Engineer: The target is large ribosomal subunit protein bL25 (rplY) from Marinomonas sp.

Target sequence: MSLSINAVARTQEGKGASRRLRNEGLVPAVIYGGETAPVSISFKDNELLKAVGTPGFLTGLVEVTVEGKTEQVLVKALQRHPSTGAVMHMDLQRAQADKAITTRVPLSFINAAQSEGVSKQGGRLTVESKLAEVRCLPANLPEVLTVDVIKGQLDQIFHLSDVILPEGVELVSLLKGEDHDQPIARIGKSKR

Starting antibody Fv, with its heavy (HC) and light (LC) chains each numbered sequentially: VH: QVQLVQSGAEVKKPGASVKLSCKASGYTFTKYYINWVRQAPGKGLEWIARINPNSGKTYYNEKFKGRATLTADKSTSTAYMQLSSLRSEDTAVYFCARDTYYYDSGLYDEYFDYWGQGTTVTVSS VL: DIVMTQSPSSLSASVGDRVTITCKASQDISSYVAWYQQKPGKAPKALIYAASSLQSGVPDRFTGSGSGTDFTLTISSLQPEDFADYFCQQSYNTPYTFGGGTKVEIK

Predicted structure:
Amino acid sequence: MSLSINAVARTQEGKGASRRLRNEGLVPAVIYGGETAPVSISFKDNELLKAVGTPGFLTGLVEVTVEGKTEQVLVKALQRHPSTGAVMHMDLQRAQADKAITTRVPLSFINAAQSEGVSKQGGRLTVESKLAEVRCLPANLPEVLTVDVIKGQLDQIFHLSDVILPEGVELVSLLKGEDHDQPIARIGKSKR
Amino acid sequence: QVQLVQSGAEVKKPGASVKLSCKASGYTFTKYYINWVRQAPGKGLEWIARINPNSGKTYYNEKFKGRATLTADKSTSTAYMQLSSLRSEDTAVYFCARDTYYYDSGLYDEYFDYWGQGTTVTVSS
Amino acid sequence: DIVMTQSPSSLSASVGDRVTITCKASQDISSYVAWYQQKPGKAPKALIYAASSLQSGVPDRFTGSGSGTDFTLTISSLQPEDFADYFCQQSYNTPYTFGGGTKVEIK
Repeated sequence: MSLSINAVARTQEGKGASRRLRNEGLVPAVIYGGETAPVSISFKDNELLKAVGTPGFLTGLVEVTVEGKTEQVLVKALQRHPSTGAVMHMDLQRAQADKAITTRVPLSFINAAQSEGVSKQGGRLTVESKLAEVRCLPANLPEVLTVDVIKGQLDQIFHLSDVILPEGVELVSLLKGEDHDQPIARIGKSKR
Repeated sequence: QVQLVQSGAEVKKPGASVKLSCKASGYTFTKYYINWVRQAPGKGLEWIARINPNSGKTYYNEKFKGRATLTADKSTSTAYMQLSSLRSEDTAVYFCARDTYYYDSGLYDEYFDYWGQGTTVTVSS
Repeated sequence: DIVMTQSPSSLSASVGDRVTITCKASQDISSYVAWYQQKPGKAPKALIYAASSLQSGVPDRFTGSGSGTDFTLTISSLQPEDFADYFCQQSYNTPYTFGGGTKVEIK
């Protein structure tokens, strides 16, 4: 499901122009990629704050409307003020329907409490990777990838190959062979 | 300090085979892949294959599959590449290179951080 | 196979010049790009990995940028030891492939 937000084109760039925009309650951003030149835009700070808090905005496809024209994009970078957390800048990549994209997708680990490792063997699931990098067409981009750990035992390590993949979705690391099957979680002893 | 020391220059006739060596030191040999890359005179770099020295598992550029054979000897920390059915087009400098990928490596950081000095292979009649 | 199209193939520059070299990938390779320097008769030396990360021991006048398909190596102020060949490389998928190279010559 696409989320949407309105933006305004901007012609002035550079660090001085960006500071002035932020002082006026606007957040500078750039749309790049695809067959067209990069476009400098701005968002209203209050609208962007709401959008960033919406699930799927930072990890999925977003529709950005600039002067009545809509583009599908992915959030590729987001810069925050180190003390206030305010969004200071965003980089957005155009998604073309017929071209594969590479982006990071959240992992969801399910059934840990029901696993023998956790329920009977005193283990706790430790998540080592919260994201996995995927390759797919934009229409196939999942909001989340699931790892079912129901059969987990104490000291078991789960790997990228344990991720449940929808049709048309590939894990980038596994394209290079099975010895790129990195660990993503483990059931180990609880330490307190 | 990491070092990859390669065997000396080779002169071969068409149809022969060559076996090149790459001795590693200064790190745990089995924790990093070894790649082989060649450079023909005045040309760019061409990846041939890689080997996981721990498992012995290999991955070949399809262009070289059937002619190139990679092996590794854990006891001597030495990787080998044999190239058979040599042709004049195989005249090149052959490099071994350490791959930064290992089980715990970070995202995007697979690249060749240390290279051997190269071995010149000349194929001529 | 992923094609890395590197430009220019050669350039002439003076000490102190700013030099920019580009690579374009034939598909989205995210940030799986490294840059190497190679001097005549020598092995390549890594400069940049992960598109923009500086290899240990490499001067900070070298910077890498880009993501997706378009990548750039910049030398902010060329030094005498920087006259060499430069190559980009993708590590997104096998076979790993290199750009055609850029020869940086003294003017």

Analyst: Every structure and outcome here reflects how a prediction model sees the interface, and none is a laboratory measurement.

Engineer: What happens with HC Y103W and LC N93D together?

Analyst: Predicted affinity is about the same, so the starting design stays. In CDR-H3, HC Tyr103 hydrogen-bonds to target His159 and rests against Pro183, whereas the bulkier tryptophan, which lacks the hydroxyl, finds no lasting partner. In CDR-L3, LC residue 93 lies against target Leu175 as either asparagine or aspartate.

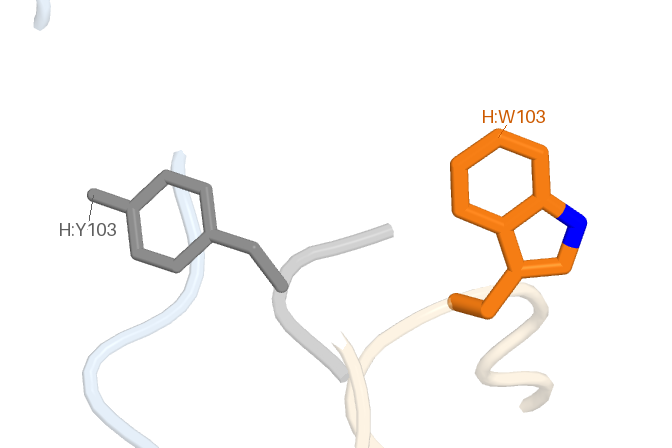
HC Y103W, with the old binder laid onto the new pose, the old side chain gray and the new one orange; target residues, blue in close-ups, are too distant to appear. Here and below, any dashes link polar atoms that lie close in one sampled model; some don't hold up in repeat predictions, and the text doesn't count them.

Engineer: And HC Y102T/G106S/L107G/D109P with LC N93D?

Analyst: This mutant is a better predicted binder and becomes the best design so far. LC Asp93 keeps the contact with target Leu175 and forms a salt bridge to target Arg135, which neutral asparagine cannot do. The replaced CDR-H3 residues have no stable target contacts, and among their replacements only HC Ser106 grazes target Gln182.

Elsewhere, HC Tyr103 settles against target Asp181 and HC Glu110 against target Lys176, while HC Tyr33 loses its hydrogen bond to the target Asp179 backbone. The new glycine and proline may reshape the loop, but no single substitution can take the credit.

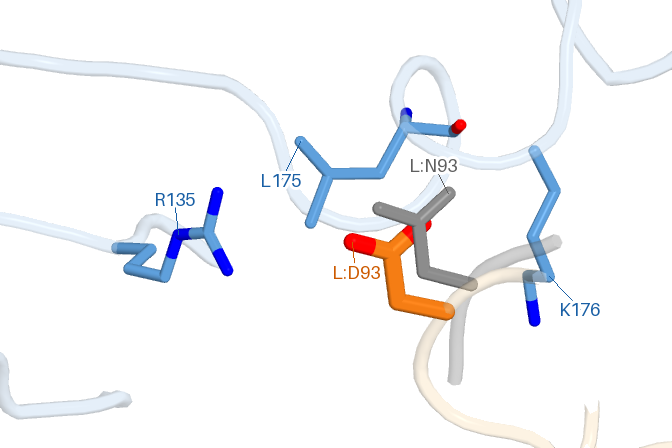
LC N93D with target Arg135, Leu175 and Lys176.

Engineer: With those carried forward, what does HC N52Y/N54G do?

Analyst: Predicted affinity decreases, and the pair is dropped. In CDR-H2, HC Asn52 hydrogen-bonds to target Asp179, which the tyrosine only brushes. HC residue 54 has no regular contact in either form. A small amide may suit that carboxylate better than a large ring, though the glycine could also loosen the loop.

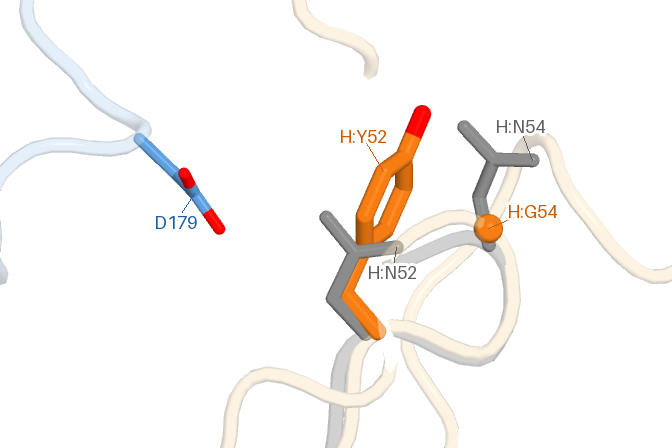
HC N52Y/N54G with target Asp179.

Engineer: How about HC D99E?

Analyst: It is predicted to bind more weakly, so HC Asp99 stays. The aspartate, in CDR-H3, does not engage the target, while the longer glutamate hydrogen-bonds to target His180. HC Tyr33 and Arg50 also gain contacts with that histidine, but HC Tyr103 loses its hold on target Asp181 and Pro183. These mixed changes don't clearly explain the decrease, and they show that an added hydrogen bond need not help.

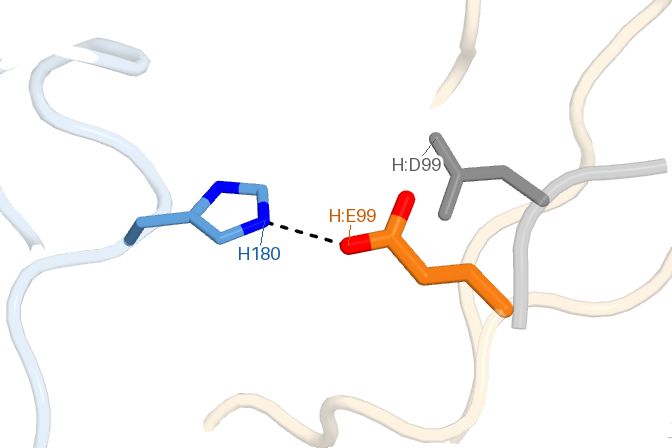
HC D99E with target His180.

Engineer: What comes of HC K57R with LC D93E?

Analyst: Predicted affinity increases, making this the best design so far. Both substitutions preserve charge and partner: HC Arg57 in CDR-H2 keeps the salt bridge to target Glu178, and LC Glu93 still pairs with target Arg135 and lies against Leu175.

Around them, LC Gln27 gains a hydrogen bond to target Arg135, LC Thr94 bonds backbone to backbone with target Leu175, and HC Glu110 moves against target His180. HC Tyr103 gives up its contacts with target Asp181 and Pro183. The longer glutamate may let CDR-L3 sit more comfortably while holding its salt bridge, but this mutant doesn't separate the two substitutions.

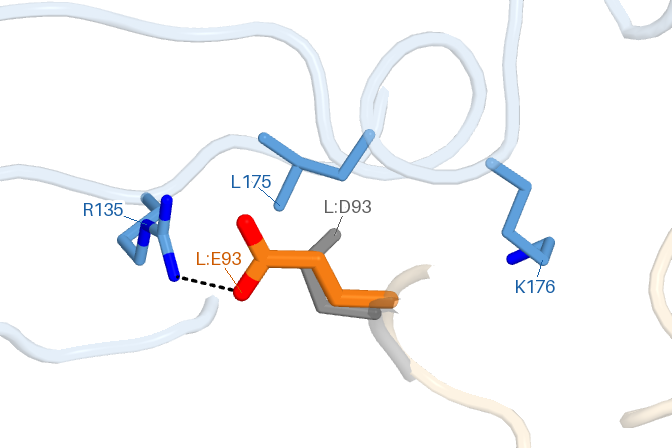
LC D93E with target Arg135, Leu175 and Lys176.

Engineer: Building on that, how does HC Y101W fare?

Analyst: Predicted binding is essentially unchanged, and the mutant is set aside. Either aromatic ring at this CDR-H3 position leans on target His180. HC Tyr59 and Tyr103 gain hydrogen bonds, while HC Glu110 fits less closely against target Lys176 and His180, and LC Tyr32 parts from target Val172. The gains and losses may cancel.

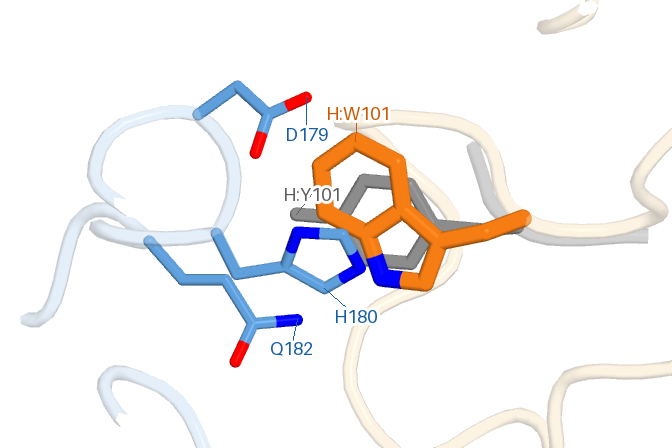
HC Y101W with target Asp179, His180 and Gln182.

Engineer: What if HC Y101W/D104E is combined with LC S31N?

Analyst: Predicted affinity holds level, so none is kept. HC Trp101 now spreads across target Asp179, His180 and Gln182, where tyrosine meets only the histidine, but the wider coverage brings no evident benefit. HC residue 104 in CDR-H3 and LC residue 31 in CDR-L1 have no persistent target contact before or after.

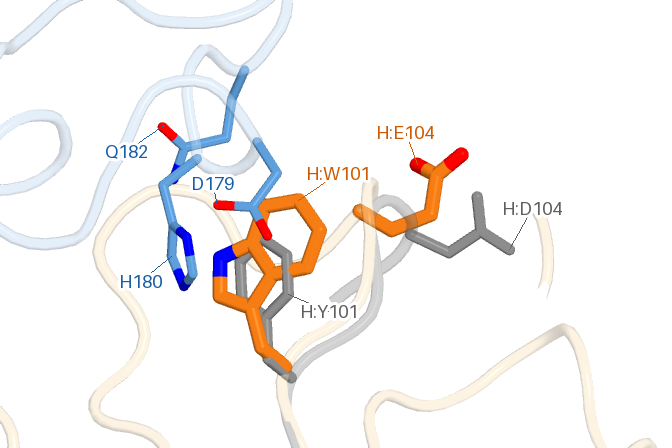
HC Y101W/D104E with target Asp179, His180 and Gln182.

Engineer: And HC D104E alone?

Analyst: It is a comparable predicted binder and is not adopted. Neither acid engages the target, so the extra methylene seems to have little to act on. Nearby, HC Tyr103 and Ser106 settle against target Gln182, while LC Gln27 loses its hydrogen bond to target Arg135.

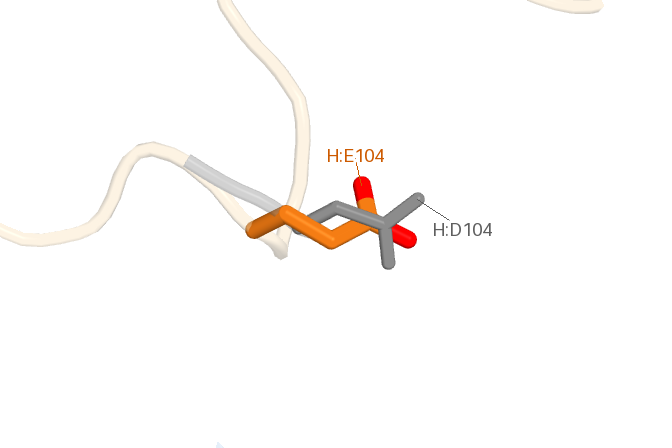
HC D104E, with no target residue near enough to draw.

Engineer: What does HC D104E/S105P give?

Analyst: There is no appreciable shift in predicted affinity, and the best design so far stands. Both CDR-H3 positions go from having no firm contact to meeting the target. The HC Glu104 backbone hydrogen-bonds to target Gln182, and HC Pro105 nestles against target Glu128 and Pro183 while its backbone bonds to Ser129. However, LC Thr94 loses a hydrogen bond to the target Leu175 backbone, and HC Glu110 sits less snugly on target His180, which may offset the gains.

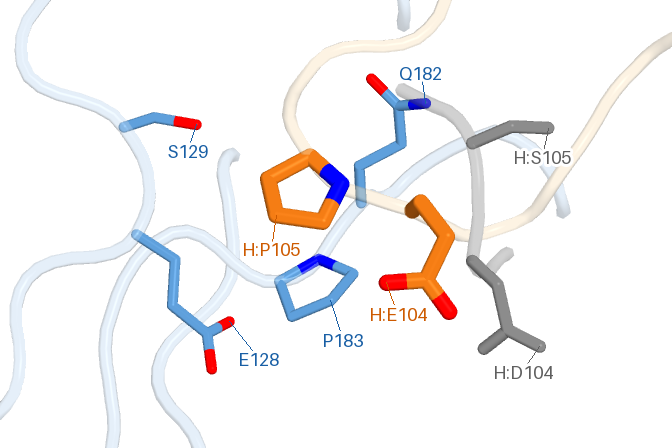
HC D104E/S105P, with the old binder laid onto the new pose, beside target Glu128, Ser129, Gln182 and Pro183.

Engineer: How does HC S55T/Y101W/S105P with LC S31N compare?

Analyst: It is predicted to bind slightly more tightly and becomes the best design so far. HC Trp101 keeps the contact with target His180 and extends to Gln182. HC Pro105 skims target Ser129 and Gln182, where serine has no stable contact. HC residue 55 in CDR-H2 and LC residue 31 remain without a target partner.

Target Lys176 gains a salt bridge from HC Glu110 and a hydrogen bond with the LC Ser91 backbone, and HC Tyr33 closes against target His180. A larger ring and a stiffer loop may cooperate, but the small gain belongs to the set as a whole.

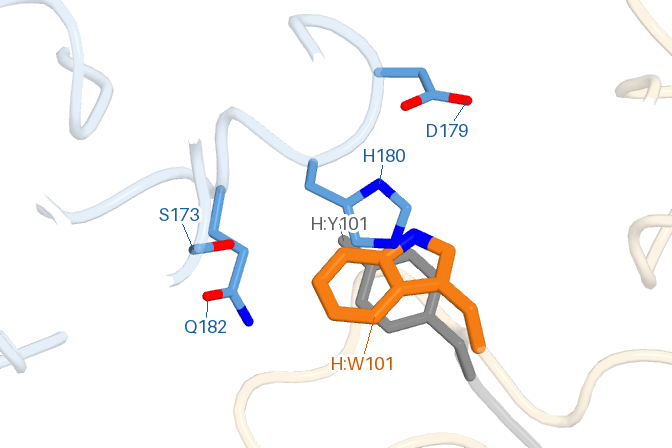
HC Y101W with target Ser173, Asp179, His180 and Gln182.

Engineer: From there, what about HC R57K/D104E?

Analyst: Predicted affinity stays much the same, and neither is carried forward. HC Arg57 lies along target Glu178 and forms a salt bridge with it, while lysine here makes no lasting contact. That suggests the bridge contributes little in this design. HC residue 104 only grazes target Gln182 as either acid.

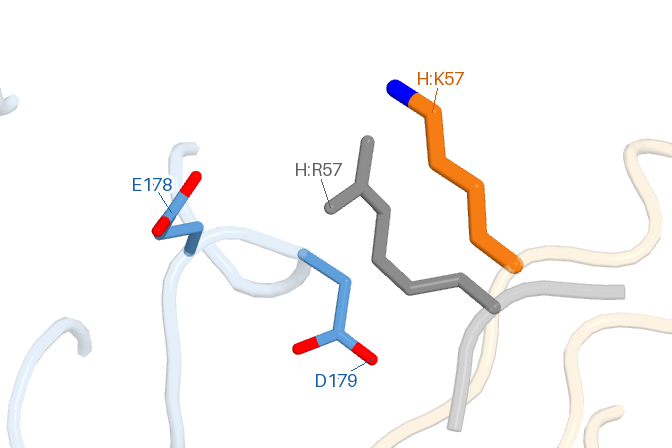
HC R57K with target Glu178 and Asp179.

Engineer: What does HC D104E do by itself on this background?

Analyst: It is predicted to bind about equally well, so aspartate stays. The glancing contact with target Gln182 persists. HC Tyr103 trades its hydrogen bond to the target Asp179 backbone for bonds to His159 and the Asp181 backbone, and HC Arg57 reaches target Asp179. Meanwhile LC Ser30 loses its bond to target Glu133, and LC Tyr32 leaves target Val172.

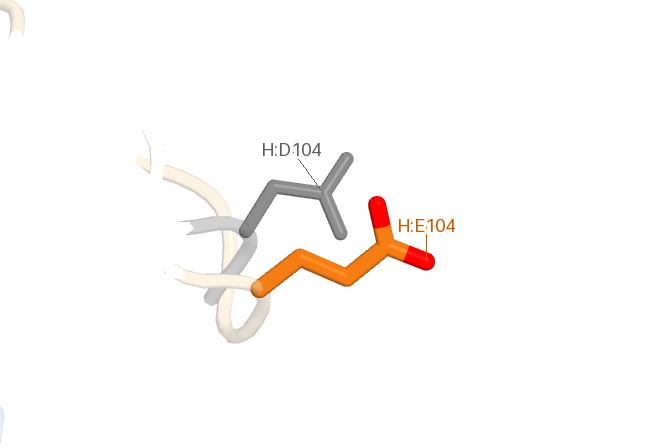
HC D104E, with no target residue within drawing range.

Engineer: And HC T55S/R57K/D104E?

Analyst: The mutant is a similar predicted binder and is not kept. HC residue 55 stays clear of the target as threonine or serine. HC Lys57 again lets go of target Glu178, and the HC Glu104 backbone hydrogen-bonds to target Gln182, which aspartate only brushes. All three positions appear to tolerate conservative swaps.

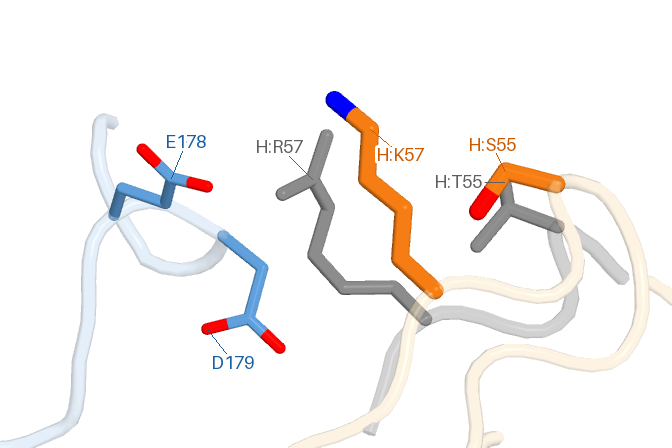
HC T55S/R57K with target Glu178 and Asp179.

Engineer: What is the effect of HC Y59K?

Analyst: Predicted affinity is about unchanged, and tyrosine is retained. In CDR-H2, HC Tyr59 covers target Gly177 and Asp179 and hydrogen-bonds to the backbone of Glu178 and Asp179. Lysine gives all that up for a faint touch on target Lys176. The contacts don't explain why this costs so little.

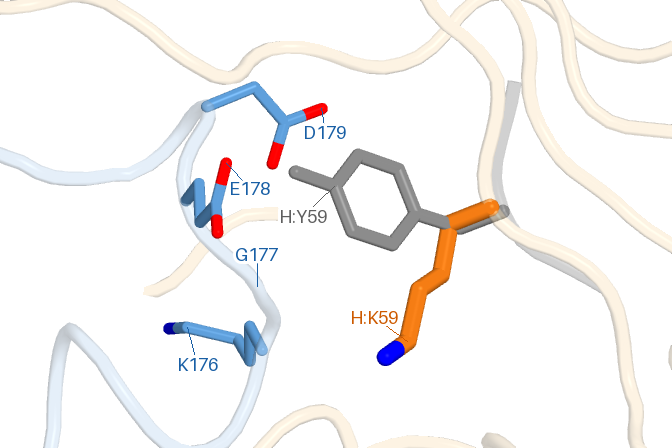
HC Y59K with target Lys176, Gly177, Glu178 and Asp179.

Engineer: Which design is best overall?

Analyst: The one carrying HC S55T/K57R/Y101W/Y102T/S105P/G106S/L107G/D109P and LC S31N/N93E. It is a far better predicted binder than the starting design, and its interface is modelled with confidence.

Its sequence is: VH: QVQLVQSGAEVKKPGASVKLSCKASGYTFTKYYINWVRQAPGKGLEWIARINPNTGRTYYNEKFKGRATLTADKSTSTAYMQLSSLRSEDTAVYFCARDTWTYDPSGYPEYFDYWGQGTTVTVSS VL: DIVMTQSPSSLSASVGDRVTITCKASQDISNYVAWYQQKPGKAPKALIYAASSLQSGVPDRFTGSGSGTDFTLTISSLQPEDFADYFCQQSYETPYTFGGGTKVEIK

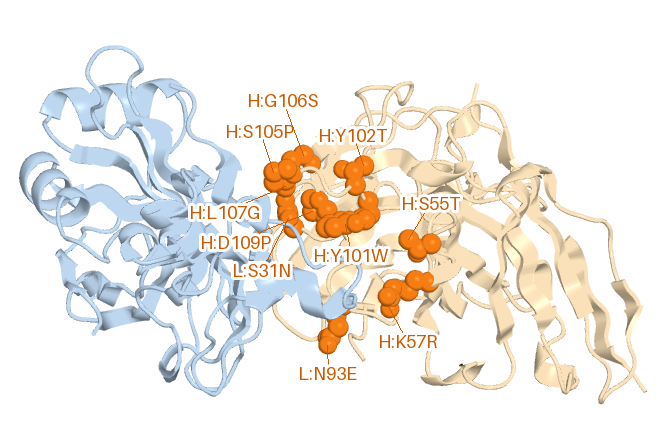
The whole final complex, with the target pale blue, the binder pale orange and side chains that differ from the start as orange spheres.

Engineer: So what does this target want from a binder?

Analyst: The predictions favor an acid at LC 93 facing target Arg135 and Leu175, with glutamate in the best design, although it never changes in isolation. Around it, LC Asp28 and Ser30 offer small polar groups to target Gln93, Thr102 and Glu133. LC Tyr32 and Tyr92 combine hydrogen bonding with rings that cover target Val172 and Leu175. Target Lys176 is held by acidic HC Glu110 and aromatic LC Tyr96. The roles of these unchanged residues rest on modelled contacts alone.

Along target Asp179 to Gln182, the favored designs place aromatics at HC 33, 101 and 103, with basic HC Arg50 pairing with target Asp179. Tyrosine and tryptophan both serve at HC 101, and the CDR-H3 prolines and glycine are supported only as parts of combinations.

The predictions argue against lengthening HC Asp99 to glutamate and against HC N52Y/N54G. They are largely indifferent to which acid sits at HC 104 and to lysine at HC 57 or 59, so contacts gained or lost at those positions are a poor guide to predicted affinity.